Interviewer: The target is PilT, a bacterial twitching motility protein: MSVLVDSSVWIQYFRGQTGVEKLDWLIDEGLVAVNDLIVTEILPPILIKKQTRLAVLLREIPRLPMNIDWQGLTDMQVLCLKHGINKVGIPDLIVAQNALQHRASLFSLDRHLQLLAKVLPLGFE

The starting minibinder is: MKKEKTEFARMLSRALLLFQILLQAGPKMPEEEFVERRAKKKFDPEDAELVMKDFREYKAENQ

Computed backbone of the complex, before any changes:
Amino acid sequence: MSVLVDSSVWIQYFRGQTGVEKLDWLIDEGLVAVNDLIVTEILPPILIKKQTRLAVLLREIPRLPMNIDWQGLTDMQVLCLKHGINKVGIPDLIVAQNALQHRASLFSLDRHLQLLAKVLPLGFE
Amino acid sequence: MKKEKTEFARMLSRALLLFQILLQAGPKMPEEEFVERRAKKKFDPEDAELVMKDFREYKAENQ
Repeated sequence: MSVLVDSSVWIQYFRGQTGVEKLDWLIDEGLVAVNDLIVTEILPPILIKKQTRLAVLLREIPRLPMNIDWQGLTDMQVLCLKHGINKVGIPDLIVAQNALQHRASLFSLDRHLQLLAKVLPLGFE
Repeated sequence: MKKEKTEFARMLSRALLLFQILLQAGPKMPEEEFVERRAKKKFDPEDAELVMKDFREYKAENQ
């Protein structure tokens, strides 16, 4: 089963901060997935620092194809509101939908995504 | 039975460590020594030496 690793985890890991050590194991086991939104979010600071080898490698991580179901996102936001989870950003809903569509679990430090996983059939690392 | 990582995983792990180091505030020791200690702590001797090669190439290209 692939694990979708979002930008919050990648950024924490780049900074060498604690709480994301599991990413080492996921890399070693070949379980890491990203998507085009996540890649777009994490690449700019890498390119500014001229880390071209890392940029190439990140672009080669398996990507979960993004097929946005806009009505599904609307339904998901309604579900969040019914459970008192307010003002979840559309990018968070897109990431959650991407993971659900590909039966991937999600590895994230984002509080909205953590709450969302409590109301959806979304595996959460 | 030994478990072996893919070459992709090894390359990615080395590149990530180097990026982490480059984002850190300056170490209290020579930069090359700091990189070497970090690499030897995380990786076996072969991969640690590849980190050192990559670091030296980066420094040469960014002088």

How does it sit?

Designer: Its first helix lies along a largely hydrophobic surface. Binder Phe8 and Leu12 meet target Ile61, binder Leu16 nestles against target Trp10, Tyr13, Phe14 and Leu54, and binder Phe19 and Leu23 reach target Phe14 and Lys49. Salt bridges to target Asp24, Asp28 and Arg53 flank this strip. All the structures and binding effects we discuss are computed predictions, not measurements.

Interviewer: Each trial alters the incumbent, the best binder so far. What do K5I, L12Y and A15L do?

Designer: Predicted affinity is far lower, and no reliable pose emerges. Binder Lys5 had paired with target Asp28, which isoleucine cannot do. The larger residues may also crowd target Ile27 and Leu54, where binder Leu12 and Ala15 sat.

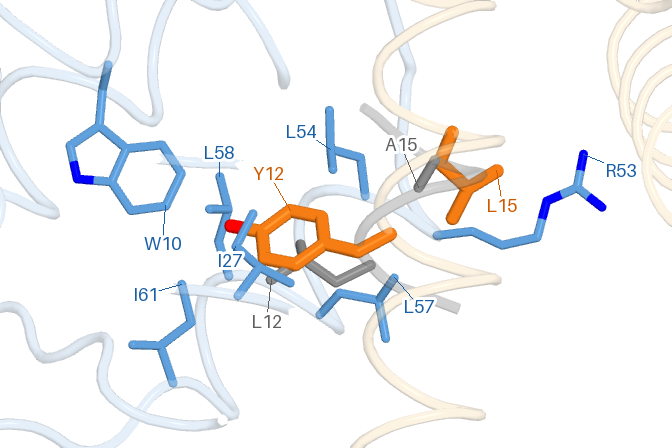
L12Y and A15L, with old side chains gray, new ones orange, and target residues including Ile27, Leu54 and Ile61 blue. Here and below, any dashes link polar atoms that lie close in one sampled model; some don't hold up in repeat predictions, and the text doesn't count them.

Interviewer: What about F8R with L12E?

Designer: They give far lower predicted affinity. Binder Phe8 and Leu12 together covered target Ile27, Leu57 and Ile61. Burying charges there is probably costly, although the variant has no trustworthy pose to confirm it.

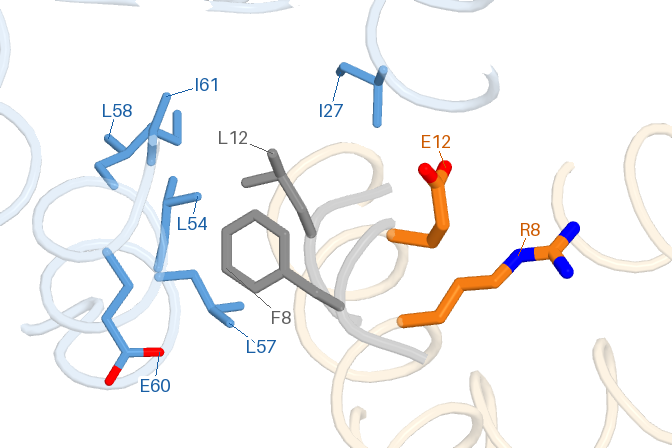
L12E and F8R laid onto the earlier pose, near target Ile27, Leu57, Glu60 and Ile61.

Interviewer: And F8E with F19W?

Designer: Predicted affinity is lower. Binder Glu8 gives up the ring's contacts with target Leu57, Glu60 and Ile61, and may be repelled by that glutamate. Binder Trp19 keeps the old contacts and adds target Pro45, but its separate effect is unknown.

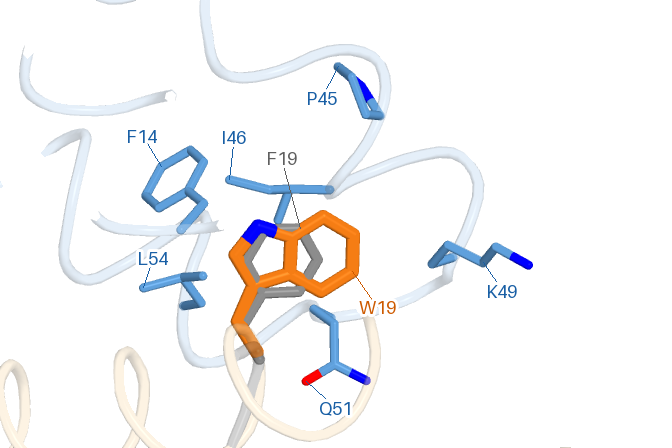
F19W among target Phe14, Pro45, Ile46 and Lys49.

Interviewer: How do L12M, A15L and Q20Y fare?

Designer: Predicted affinity is much lower, with no dependable placement. Binder Gln20 had hydrogen-bonded to the backbone of target Tyr13, a bond tyrosine is unlikely to reproduce. A15L again adds bulk beside target Leu54, but any of these substitutions could be responsible.

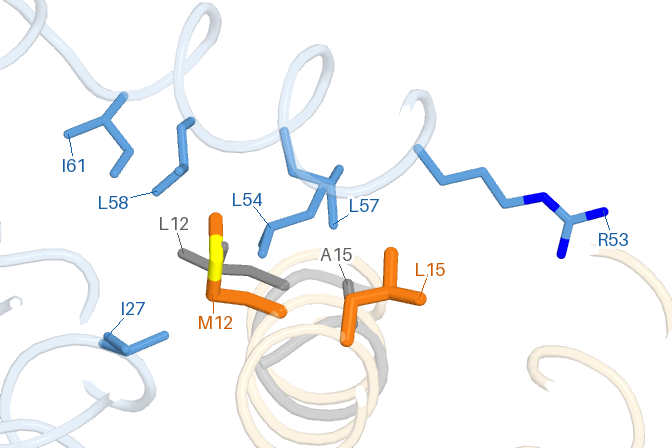
L12M and A15L near target Ile27, Leu54 and Ile61.

Interviewer: What happens with K5L and L12E?

Designer: This pair also has far lower predicted affinity, and its pose is uncertain. It removes the charge that paired with target Asp28 and puts a carboxylate where leucine met target Ile27 and Ile61, plausibly spoiling both interactions.

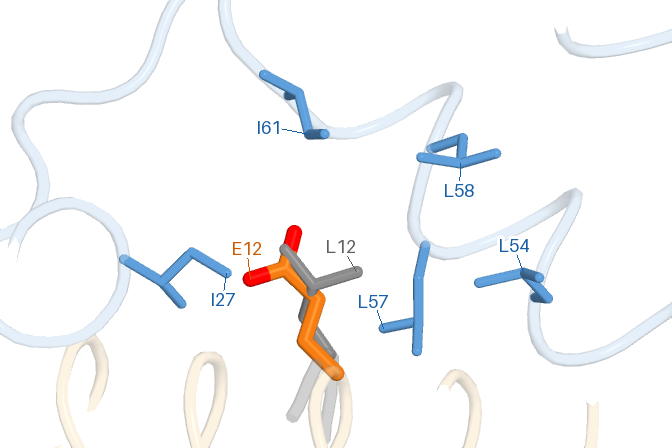
L12E beside target Ile27, Leu58 and Ile61.

Interviewer: And A9I, L18F and L23A?

Designer: Far lower predicted affinity, without a credible pose. Binder Leu23 had rested against target Phe14 and Lys49, which alanine may not reach. The other substitutions enlarge binder Ala9, already against target Ile27, and binder Leu18, which only grazed target Gln51.

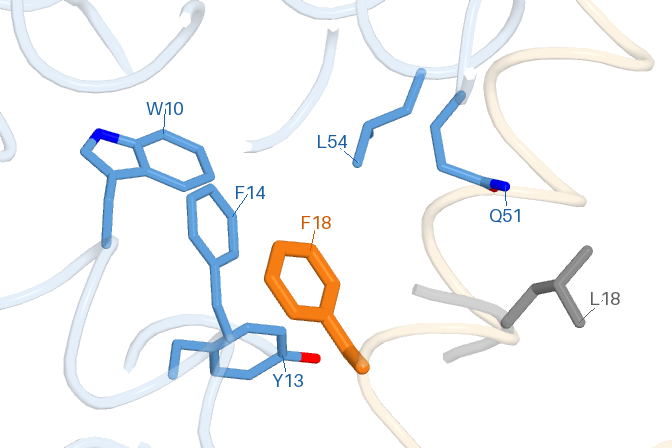
L18F laid onto the earlier pose, with target Phe14, Gln51 and Leu54.

Interviewer: What comes of L12K, S13L and L16Y?

Designer: Predicted affinity ends up far lower, and the binder cannot be placed reliably. Binder Lys12 brings charge to a nonpolar patch, while Tyr16 may fit poorly among the target aromatics that surrounded leucine. Binder Ser13 had little contact to lose.

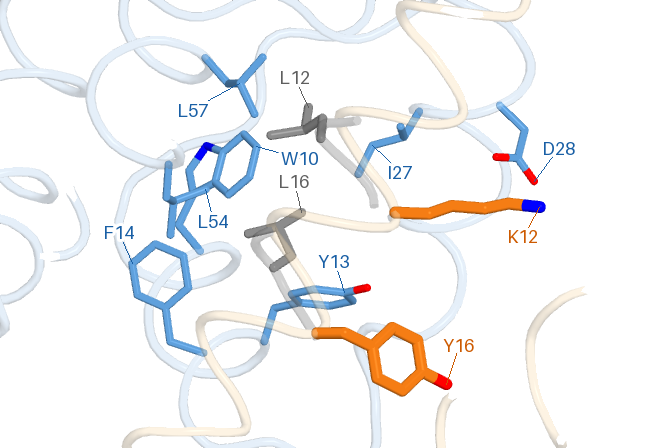
L16Y and L12K laid onto the earlier pose, near target Trp10, Tyr13, Phe14 and Ile27.

Interviewer: How about E4Y, A15S and F19L?

Designer: Predicted affinity is far higher, making this the incumbent. Binder Tyr4 meets target Asp28, where glutamate had no lasting contact and may have been repelled. Binder Lys2 also reaches that aspartate, while binder Lys5 trades its salt bridge there for a backbone hydrogen bond and pairs with target Glu29.

Binder Ser15 stays small and still touches target Leu54. Binder Leu19 loses target Gln51 but keeps Phe14, Ile46, Lys49 and Leu54, perhaps fitting more easily than the ring did. The trial cannot divide the credit.

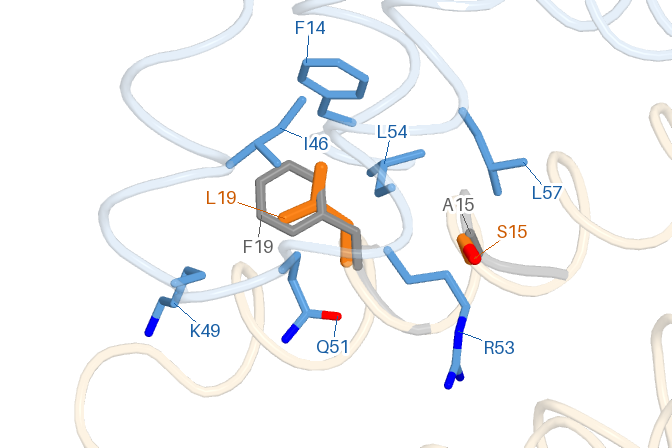
F19L and A15S with target Phe14, Ile46, Lys49 and Leu54.

Interviewer: On that incumbent, what do L16D and Y58A do?

Designer: They leave predicted affinity far lower and the pose unresolved. Aspartate would put a charge against target Trp10, Tyr13, Phe14 and Leu54, where shedding water is expensive. That seems the likelier cause, since binder Tyr58 only brushed the target.

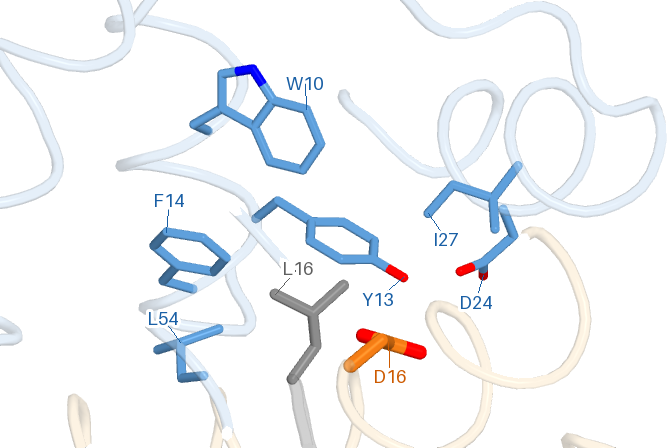
L16D with target Trp10, Tyr13, Phe14 and Leu54.

Interviewer: And M11Q with F34Y?

Designer: Predicted affinity is higher, and both substitutions join the incumbent. Binder Gln11 lies against target Leu57 as methionine did, perhaps leaving its amide in water. Binder position 34 has no stable target contact either way. Binder Leu23 gains target Pro45, and binder Lys5 regains its salt bridge to target Asp28 while losing its newer bonds. Binder Tyr4 slips back from that aspartate. These shifts do not clearly explain the gain.

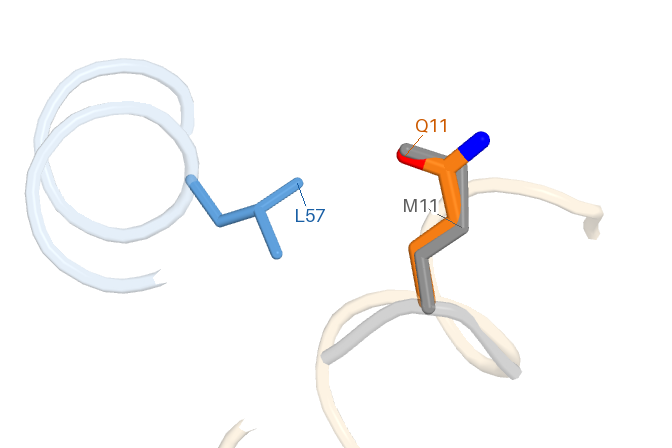
M11Q beside target Leu57.

Interviewer: What follows from L23G and N62H?

Designer: Lower predicted affinity. Glycine loses leucine's contacts with target Phe14, Pro45 and Lys49, and may loosen the helix. Binder Leu22 also loses its backbone hydrogen bond to that lysine, and binder His62 lacks asparagine's bond to target Lys50. Either substitution could contribute.

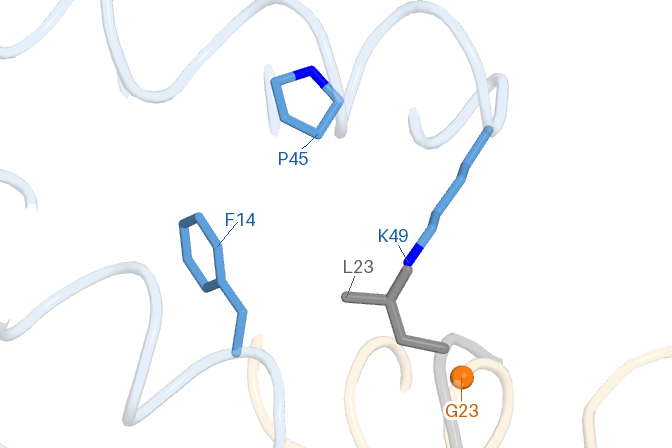
L23G near target Phe14, Pro45 and Lys49.

Interviewer: What about K2F and S13G?

Designer: Predicted affinity comes out lower. Binder Phe2 reaches target Asp24, where lysine made no lasting contact, and binder Tyr4 and Lys5 gain hydrogen bonds, so the contacts do not explain it. Binder Ser13 only skimmed the target, but glycine there may destabilize the helix.

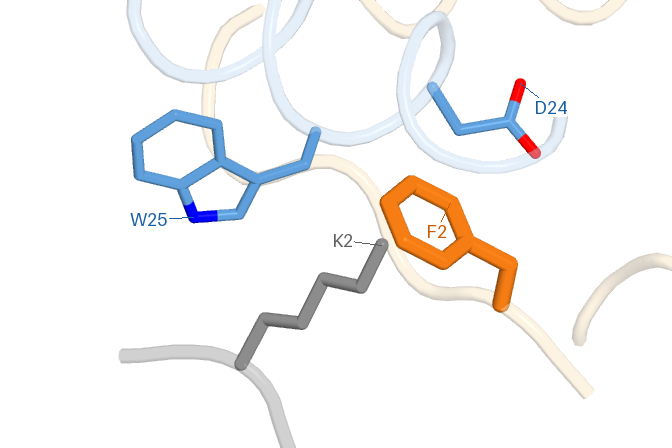
K2F near target Asp24 and Trp25, with the old binder laid onto the new pose.

Interviewer: How do F8R, S13E and L18I compare?

Designer: Their predicted affinity is far lower, with no convincing pose. The binder again loses the ring that covered target Leu57 and Ile61, and its Glu13 would bring negative charge near target Asp28. Isoleucine also favors helices less than leucine, so several costs may combine.

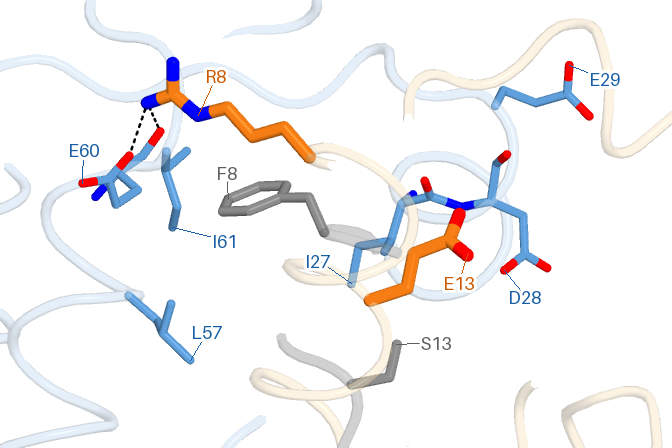
F8R and S13E with target Asp28, Leu57, Glu60 and Ile61.

Interviewer: And K28G with E33S?

Designer: Predicted affinity is essentially unchanged, so the incumbent stays. These binder positions, in a loop and the second helix, make no persistent target contact before or after, which probably explains their tolerance.

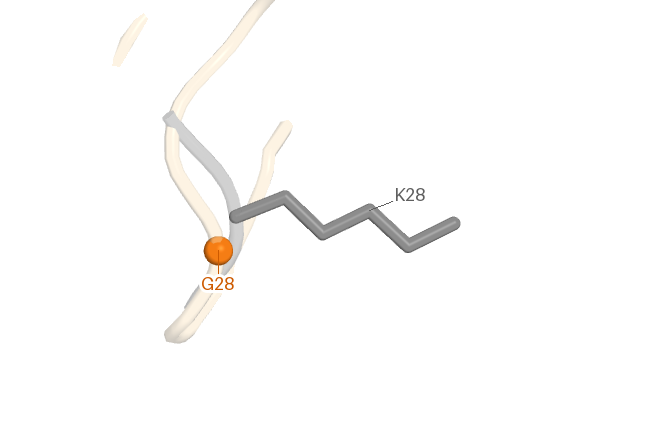
K28G, with no target residue close enough to be drawn.

Interviewer: What do L12A, L18N and L22M give?

Designer: Much lower predicted affinity, and an uncertain placement. Alanine is probably too short to cover target Ile27 and Ile61. Binder Leu22 had leaned on target Lys49 and Gln51, which methionine may do differently, and asparagine at the peripheral binder position 18 could weaken the helix.

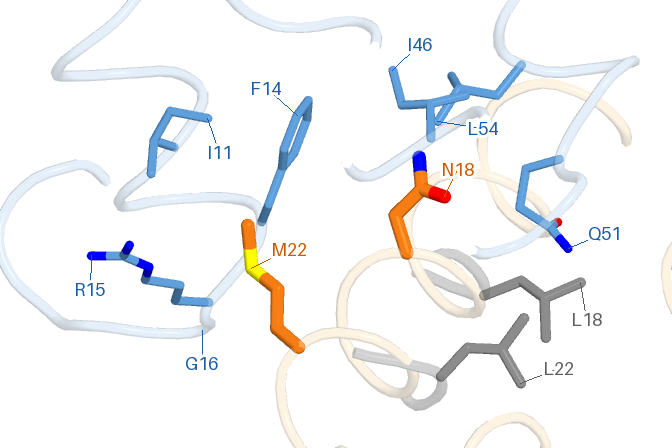
L22M and L18N laid onto the earlier pose, with target Phe14, Ile46 and Gln51.

Interviewer: And Y4F, K5F and N62K?

Designer: Predicted affinity is lower. None of the new side chains holds a target contact. Binder Tyr4 was hardly engaged, so the likelier costs are the lost salt bridge to target Asp28 and hydrogen bond to target Lys50.

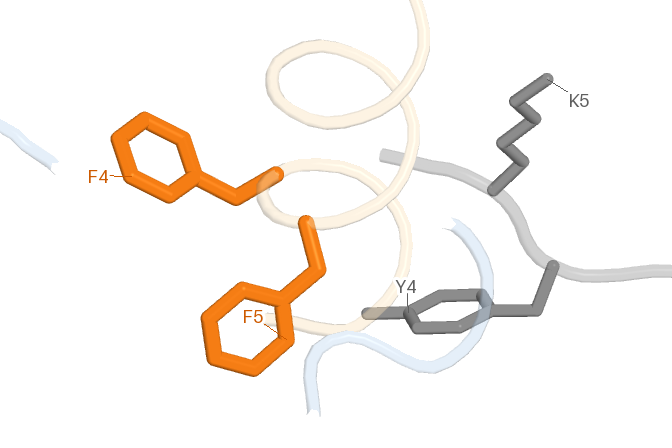
K5F and Y4F, with the old binder laid onto the new pose and no target residue close enough to be drawn.

Interviewer: Which design is best overall?

Designer: The one carrying E4Y, M11Q, A15S, F19L and F34Y, with far higher predicted affinity than the start and a confidently modelled interface: MKKYKTEFARQLSRSLLLLQILLQAGPKMPEEEYVERRAKKKFDPEDAELVMKDFREYKAENQ

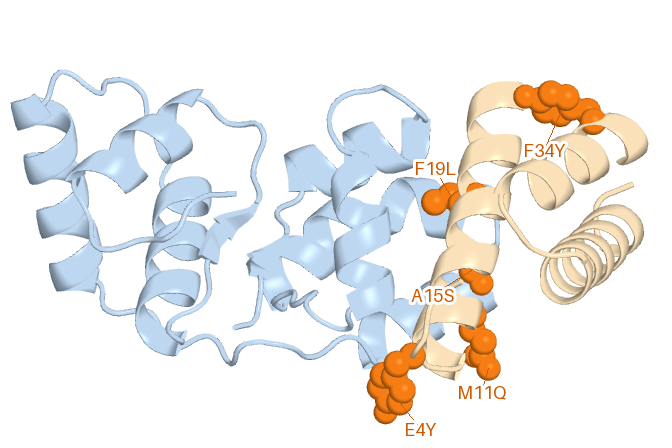
The final complex, with the target pale blue, the binder pale orange and side chains that differ from the start as orange spheres.

Interviewer: What does this target want from a binder?

Designer: The predictions favor a hydrophobic helical face: binder Phe8 over target Leu57 and Ile61, binder Leu12 between target Ile27 and Ile61, binder Leu16 against the target's aromatic cluster, and binder Leu19 and Leu23 around target Phe14 and Lys49. A small residue such as serine suits binder position 15, and glutamine is accommodated at 11. At the edges, they favor keeping polar partners, with binder Lys5 for target Asp28 and binder Asn62 for target Lys50.

They disfavor charge at binder positions 8, 12 and 16, trimming Leu23, and glycine in the first helix. Every trial replacing binder Leu12 has far lower predicted affinity, even with methionine, so shape may matter as well as hydrophobicity. Because substitutions always come in groups here, each preference remains an inference.